Antibody Fv design against Mannheimia nitrogen regulatory protein P-II 2

Target sequence: MKLITTIIQPSKLDQVQDALSEIGIQGMTITEVKGFGRQYGHTEQELSQMSRIDFRPKIKVEILVSNYQTDEVIDAILNASYSGQVGDGKIYVANIEQVIRTRTGETDDEAV

Starting Fv: VH: EVQLQQSGPELVKPGASVKVSCKASGYTYDYDRVYWVKQNHGESLEWIAYISLLTDDIFYNQKFQGKATVTLDKSSSTAFMHLNSLTSEDSAVYYCARANIFRSFWGQGTLVTVSA VL: QAVVTQESALTTSPGETVTLTCRSSTGAITPGQYANWVQEKPDHLFSGLIGVTSVRLPGVPARFSGSLTGDKAVLTITGAQTEDEAIYFCALIHRPRWVFGGGTKLTVL

Predicted complex (target, then binder):
């Protein structure tokens, strides 16, 4: 099992949700977060004037997927969130030792 | 950018096997897939299989299950395709490609000729 | 089984704009099928041109552009040049499949 996490701009959430739904992903968790990157949370113009780090609103989306679907989910996120500009976000993938559905005790692929 | 170098042409008899290699050099992305593609005599292209570099999972075109076996040696950055029980229908040019949804980079092709 | 269909051949002249089309037997081509274009030059020299419908690979001339128009994926060469004479393959991704069209032979006279 994999945990796929993507940090995206809030304006991209609907597109990412739609893309994941189209490939059969029905469950995801979102968290509102703040972050900054190589530009310290600023636009290019702001960087010319900045004196501090500024956190920007982002959305963290988490999806539990089978190894079989991992590449397909990443493709969908990349296509839905692509703009070619700074702030397109990041995707990270973690191995999950086991997933357990709380109600039934089903594990891994059966639990999702 | 990645460069893909394939092994040289193969001339073999029916019933034999061949192993085609595809060595990657230059900058590579762990998100890429390594595809194998057959170019038939009529110039049509047909995917055979791919290896996900992220998950190490292998996916086969059902038509080539039992015919083709693909592997990857990460230490040498070399992918391999083994074709077994060759017939004249397997005579083709075989390509490796490293691809993702944004781009593809192709090897130079490996000519396989099956002749009595 | 999805079938990807392209014109078998097109002829153009240097400086003209030519449009190559790509259709799917399964219906209108969507962004989620990641339409991509590959050029084959003589002696089986394959080069990726366009990914995700419209994104040029590094080094691909700006005269090449990709889009979705109506039900189709489209490759446009604005101001064709003699070196553009090649076979152009459209491909769609129906994961795990990479489904190629039959290719369009472009002649530039």
């Amino acid at each position: 099992m994999k945990l796929i996490t993507t940090i995206i701009q809030p304006s991209k959430l609907d597109q990412v949700q739609d893309a994941l739904s189209e490939i059969g992903i029905q469950g995801m968790t979102i968290t509102e977060v703040k972050g900054f990157g190589r530009q310290y949370g600023h636009t290019e113009q702001e960087l010319s004037q900045m004196s501090r780090i500024d956190f920007r609103p982002k959305i963290k989306v988490e999806i539990l997927v089978s190894n079989y679907q991992t590449d397909e989910v990443i493709d969908a996120i990349l296509n839905a969130s692509y703009s070619g500009q700074v702030g397109d976000g990041k995707i990270y993938v973690a191995n999950i030792e086991q997933v357990i559905r709380t109600r039934t005790g089903e594990t891994d692929d059966e639990a999702v | 950018e990645v460069q893909l170098q394939q092994s040289g042409p193969e001339l073999v008899k029916p019933g034999a096997s061949v192993k085609v290699s595809c060595k990657a050099s230059g900058y590579t992305y762990d998100y890429d897939r390594v595809y194998w593609v057959k170019q038939n005599h009529g110039e049509s292209l047909e995917w055979i299989a791919y290896i996900s570099l992220l998950t190490d999972d292998i996916f086969y075109n059902q038509k080539f299950q039992g015919k083709a076996t693909v592997t990857l040696d990460k230490s040498s950055s070399t992918a391999f395709m083994h074709l077994n029980s060759l017939t004249s229908e397997d005579s083709a040019v075989y390509y490796c490609a490293r691809a993702n949804i944004f781009r593809s980079f192709w090897g130079q092709g490996t000519l396989v000729t099956v002749s009595a | 089984q999805a079938v990807v269909t392209q014109e078998s051949a097109l002829t153009t002249s240097p400086g003209e704009t030519v449009t190559l089309t790509c259709r799917s037997s399964t219906g209108a081509i969507t962004p989620g099928q990641y339409a991509n274009w590959v050029q084959e030059k003589p002696d089986h020299l394959f080069s990726g041109l366009i990914g995700v419908t419209s994104v040029r690979l590094p080094g691909v001339p700006a005269r090449f552009s990709g889009s979705l128009t109506g039900d189709k994926a489209v490759l446009t060469i604005t101001g064709a040049q003699t070196e553009d004479e090649a076979i152009y393959f459209c491909a769609l991704i129906h994961r795990p499949r990479w489904v190629f069209g039959g290719g369009t032979k472009l002649t530039v006279l």

The site on P-II 2 is mostly helical, with acidic Asp71, Glu72 and Asp75 lying between Tyr68 on one side and Leu78, Asn79 and Tyr82 on the other. Antibody residues are marked VH or VL and numbered sequentially along each chain; unmarked residues are the target's. All structures and outcomes are computed predictions, untested by experiment. Each round modifies, and is compared with, the best design so far.

Round 1. Once VH Arg33Pro, VH Thr55Val and VL Arg95Ser are introduced, the predicted interaction weakens greatly. No reliable pose emerges. Losing both arginines probably matters, since VH Arg33 pairs with Asp71 and Asp75, and VL Arg95 with Glu72.

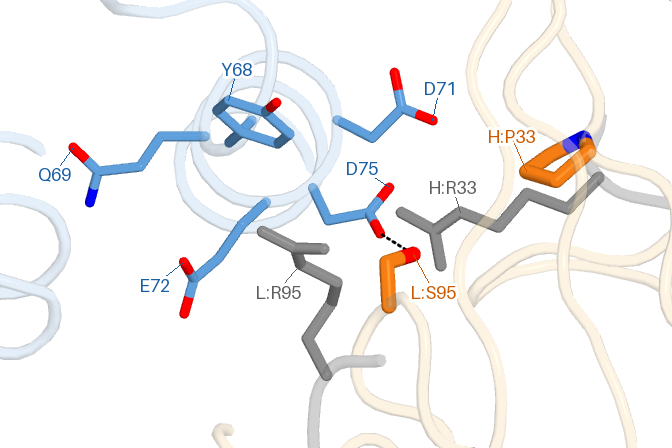
VL Arg95Ser and VH Arg33Pro near Tyr68, Asp71, Glu72 and Asp75, with old side chains gray, new ones orange and target residues blue. Dashes in these pictures mark polar contacts in a single prediction; the text follows the consensus of the predictions, so the two can differ.

Round 2. With VH Arg33Gln, VH Leu54Pro and VL Tyr34Phe, the Fv becomes a weaker predicted binder. Neutral glutamine gives up both salt bridges and only grazes Asp71. Phenylalanine still rests against Asp75 and Asn79 but, lacking a hydroxyl, loses the hydrogen bonds to the Asp75 and Ala76 backbone. The proline's packing against Ile74 apparently cannot compensate.

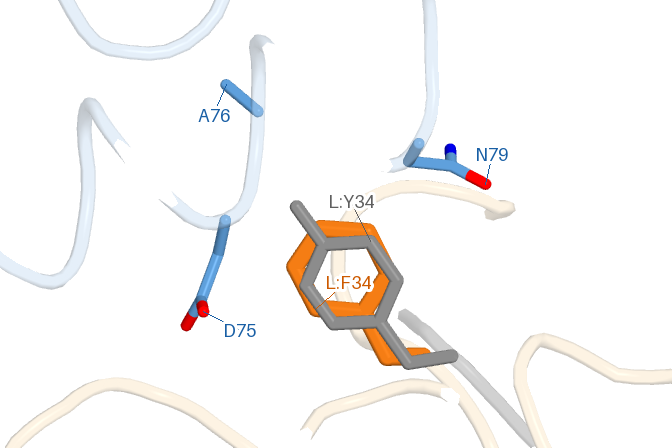
VL Tyr34Phe with Asp75, Ala76 and Asn79.

Round 3. The predicted effect of VH Tyr50Leu, VH Phe59Tyr and VL Tyr34Lys on binding is strongly negative. The model cannot place the Fv with confidence. Removing the VL Tyr34 ring from Asp75 and Asn79 is one possible cause, but the rings beside Asp71 and Tyr68 change too.

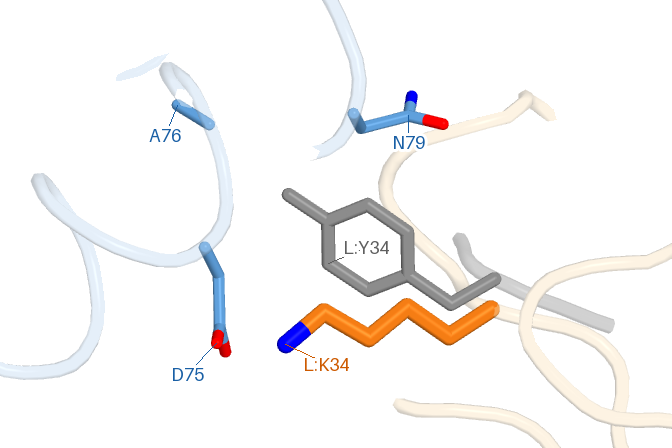
VL Tyr34Lys overlaid on the earlier pose, with Asp75, Ala76 and Asn79.

Round 4. If VH Ala99Ser, VL Ala35Val and VL Pro96Ala are engineered in, the target is expected to find the Fv a tighter partner. None of the original residues contacts the target steadily, and of the new ones only VL Ala96 does, lying against Asp71. VH Arg33 and VH Tyr50 also close in on Asp71, the tyrosine hydrogen-bonding to it as VH Ser52 lets go. Removing proline may let CDR-L3 settle, though its share is unknown. All three replacements are carried forward.

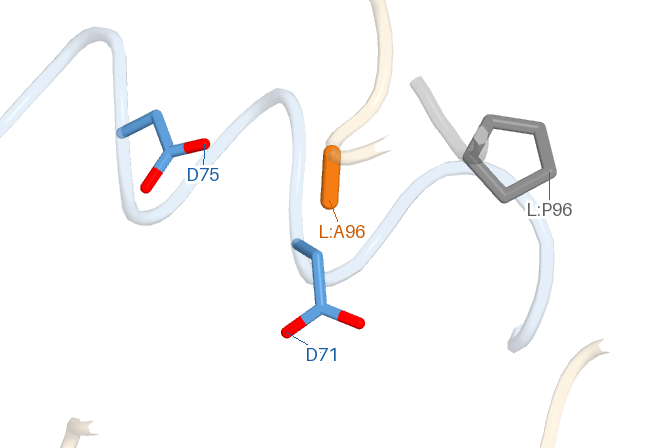
VL Pro96Ala with Asp71 and Asp75, the old binder overlaid on the new pose.

Round 5. VH Tyr50Phe, VL Tyr34Asn and VL Arg97Gln: a worse predicted binder. Phenylalanine cannot hydrogen-bond to Asp71, the short asparagine leaves Asp75 and Asn79, and glutamine loses the arginine's contact with Tyr68. The Fv shifts, breaking the VL Arg95 salt bridge to Glu72. The round 4 design stands.

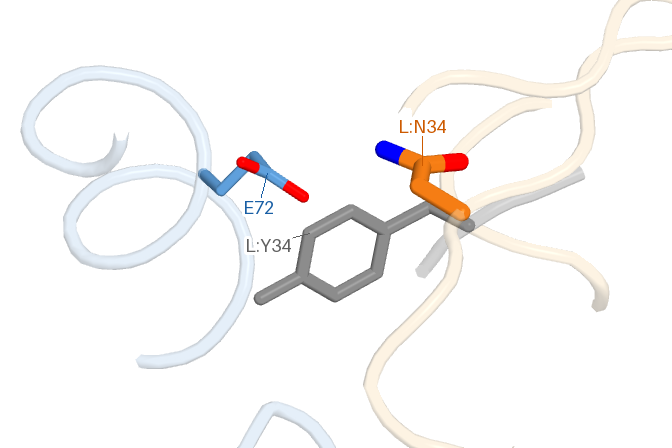
VL Tyr34Asn with Glu72, the old binder overlaid on the new pose.

Round 6. Once VH Phe102Ala is introduced, the modelled interaction weakens sharply. The CDR-H3 ring covers Leu78 and Tyr82, whereas alanine holds neither, and VL Tyr34 also slips off Asn79. VH Ile101 picks up Leu78, yet this lone replacement suggests that the hydrophobic patch needs a large nonpolar partner.

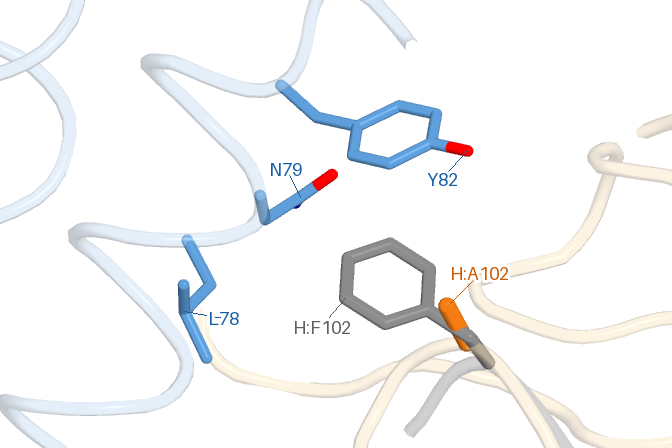
VH Phe102Ala with Leu78, Asn79 and Tyr82.

Round 7. With VH Tyr50His, VH Phe59Leu and VH Ile101Gln, the Fv becomes a much weaker predicted binder. The original side chains contact Asp71, Asn67, and Asp75 with Asn79, respectively. The variant has no dependable pose, so contacts cannot say which change costs most.

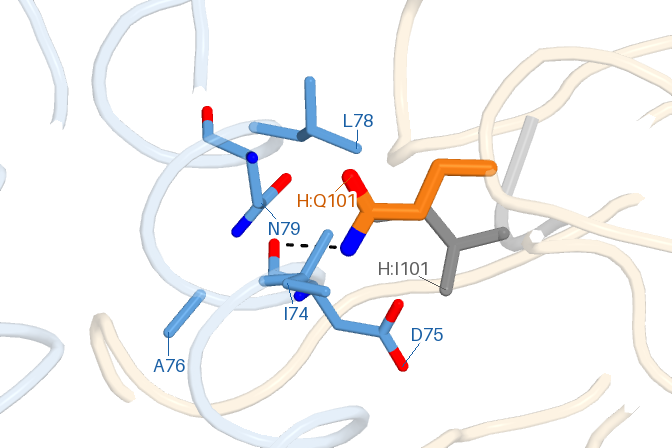
VH Ile101Gln with Ile74, Asp75, Ala76, Leu78 and Asn79.

Round 8. The predicted effect of VL Arg95Ser on binding is roughly neutral. The arginine's salt bridge to Glu72 and packing against Tyr68 disappear, but serine hydrogen-bonds to Glu72 instead. A positive charge thus seems optional here, which points to the VH replacements as likelier causes in round 1. The best design so far keeps its arginine.

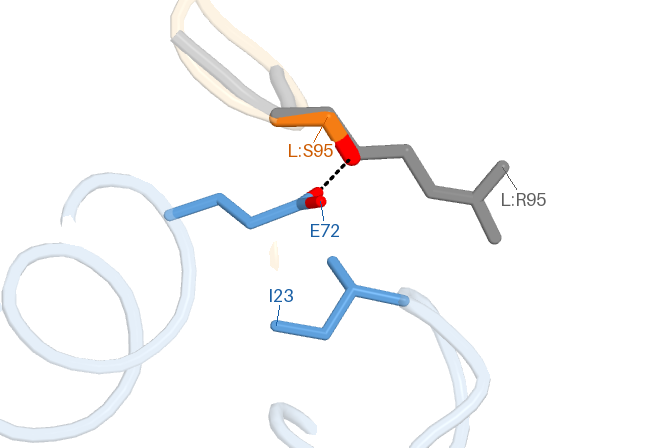
VL Arg95Ser with Ile23 and Glu72, the old binder overlaid on the new pose.

Round 9. If VH Tyr31Ile, VH Arg33Leu and VL Val52Gln are engineered in, the target is expected to find the Fv a far looser partner. No convincing pose is found. Leucine offers no charge to Asp71 and Asp75, a plausible penalty, although the tyrosine ring against Leu78 goes as well.

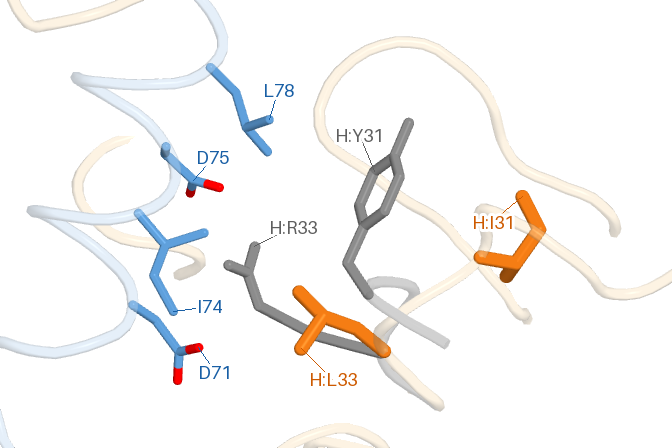
VH Arg33Leu and VH Tyr31Ile overlaid on the earlier pose, with Asp71, Ile74, Asp75 and Leu78.

Round 10. VH Ser52His, VH Asp57Asn and VH Ile101Val: a worse binder in the prediction. Asparagine trades a salt bridge with Lys2 for hydrogen bonds to Asp71 and the Asn67 and Tyr68 backbone. The bulkier histidine presses against Asp71, VH Tyr50 loses its hold there, and valine contacts Leu78 in place of Asn79 as the Fv moves. These exchanges do not clearly explain the decline.

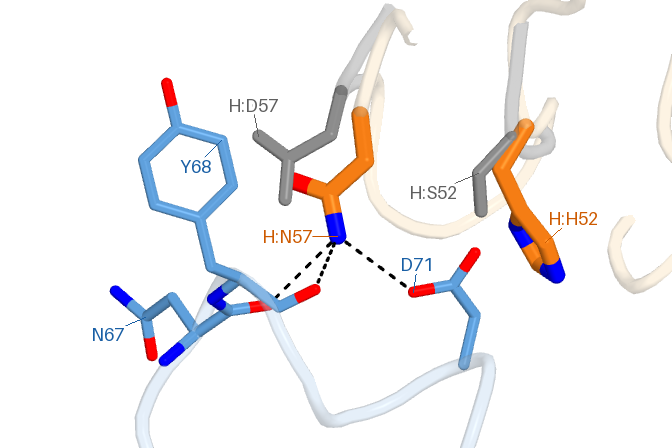
VH Asp57Asn and VH Ser52His with Asn67, Tyr68 and Asp71, the old binder overlaid on the new pose.

Round 11. Once VH Tyr50Leu, VL Gly32Asp and VL Tyr34Trp are introduced, the computed interaction weakens. Leucine drops the hydrogen bond and packing at Asp71, while aspartate only brushes Ile23 and Gly24. In a shifted pose, tryptophan leaves the tyrosine's place on Asp75 and Asn79 for Ile23, Gln69 and Glu72, perhaps because the larger ring fits poorly.

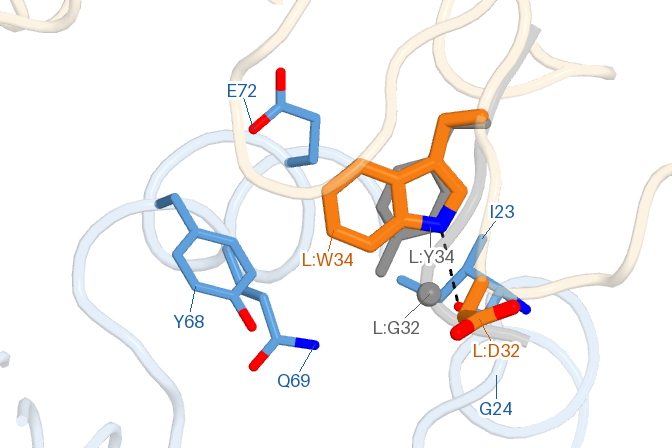
VL Tyr34Trp and VL Gly32Asp with Ile23, Tyr68, Gln69 and Glu72, the old binder overlaid on the new pose.

Round 12. With VH Arg33Lys, VH Ser52Asp and VL Ala96Asn, the Fv becomes a far weaker predicted binder. Its placement is uncertain, and all three positions border Asp71. Lysine keeps the charge but may span two aspartates less well than arginine, and the new aspartate could repel Asp71.

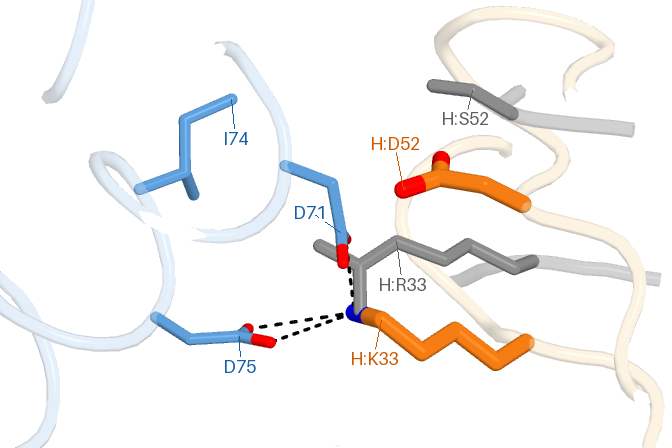
VH Arg33Lys and VH Ser52Asp with Asp71, Ile74 and Asp75.

Round 13. The predicted effect of VH Phe102Lys, VL Tyr34His and VL Arg95Gln on binding is negative. Lysine retains Tyr82 but loses Leu78, consistent with round 6. As the pose changes, histidine moves from Asp75 and Asn79 to Ile23 and Glu72, and glutamine keeps Tyr68 but loses Glu72. The round 4 design remains the best so far.

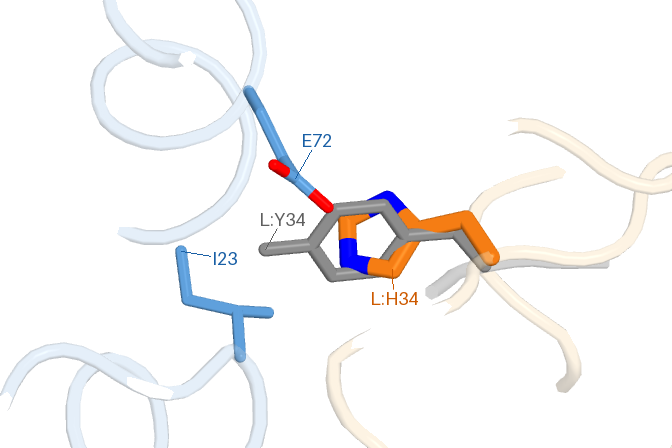
VL Tyr34His with Ile23 and Glu72, the old binder overlaid on the new pose.

Round 14. If VH Asp57Asn alone is engineered in, the target is expected to find the Fv a tighter partner. The Lys2 salt bridge gives way to hydrogen bonds with Asp71 and the Asn67 backbone. The Fv shifts, and VH Ser52 and VH Thr55 hydrogen-bond to Asp71 as VH Arg33 and VH Tyr50 release it. A neutral amide may suit this acidic neighborhood, so the decline in round 10 probably involves the accompanying replacements. VH Asn57 is carried forward.

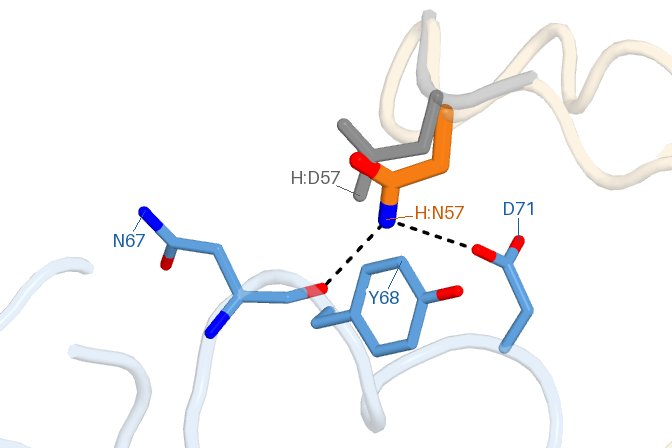
VH Asp57Asn with Asn67, Tyr68 and Asp71, the old binder overlaid on the new pose.

Round 15. VH Leu53Ser, VH Asn57Asp and VL Val55Asn: a better predicted binder. The restored aspartate pairs with Lys2 again, and in another shift VH Arg33 and VH Tyr50 return to Asp71 while VH Thr55 leaves it. VH position 53 has no steady contact before or after, and VL Asn55 trades valine's packing on Tyr82 for a light touch on Asn79. Since the reversal undoes a favorable change, the other two replacements probably contribute, though the contacts do not show how. All three are kept.

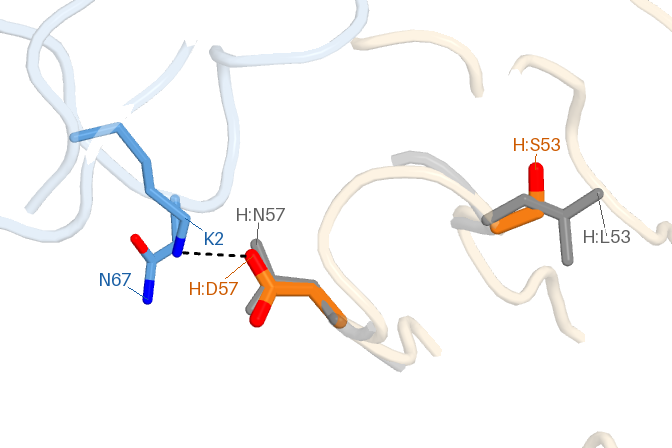
VH Asn57Asp and VH Leu53Ser with Lys2 and Asn67, the old binder overlaid on the new pose.

The round 15 design is the overall best, with a confidently modelled interface and far better predicted binding than the start. Its net replacements are VH Leu53Ser, VH Ala99Ser, VL Ala35Val, VL Val55Asn and VL Pro96Ala.

Final Fv: VH: EVQLQQSGPELVKPGASVKVSCKASGYTYDYDRVYWVKQNHGESLEWIAYISSLTDDIFYNQKFQGKATVTLDKSSSTAFMHLNSLTSEDSAVYYCARSNIFRSFWGQGTLVTVSA VL: QAVVTQESALTTSPGETVTLTCRSSTGAITPGQYVNWVQEKPDHLFSGLIGVTSNRLPGVPARFSGSLTGDKAVLTITGAQTEDEAIYFCALIHRARWVFGGGTKLTVL

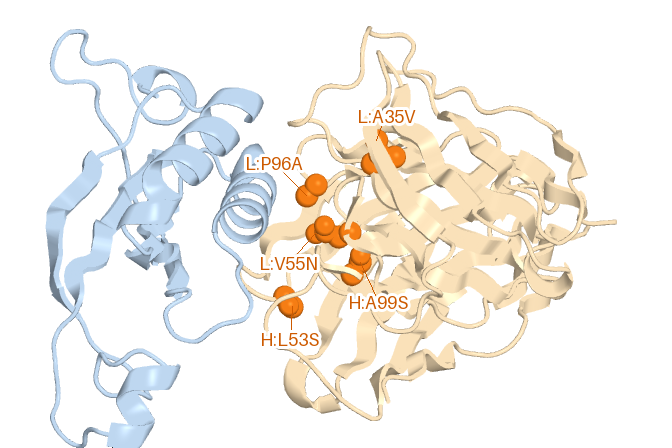
The final complex, target pale blue and binder pale orange, with side chains that differ from the start as orange spheres.

Against this target, the predictions favor large hydrophobic side chains over Leu78 and Tyr82, most clearly VH Phe102, supported on Leu78 by VH Ile101 and VH Tyr31. They favor arginine at VH 33 for Asp75, hydrogen-bond donors such as VH Tyr50 and VH Ser52 around Asp71, and tyrosine at VL 34 against Asp75 and Asn79. VH Phe59 and VL Arg97 cover Tyr68. VL 95 accepts arginine or serine opposite Glu72, while VH 57 can use aspartate for Lys2 or asparagine for Asp71, depending on the other replacements.

The predictions argue against shrinking VH Phe102 or replacing VH Arg33, VH Tyr50 or VL Tyr34, although those last three are only changed in combinations. The lasting gains come with replacements at the edge of the interface or behind it, leaving these central side chains in place.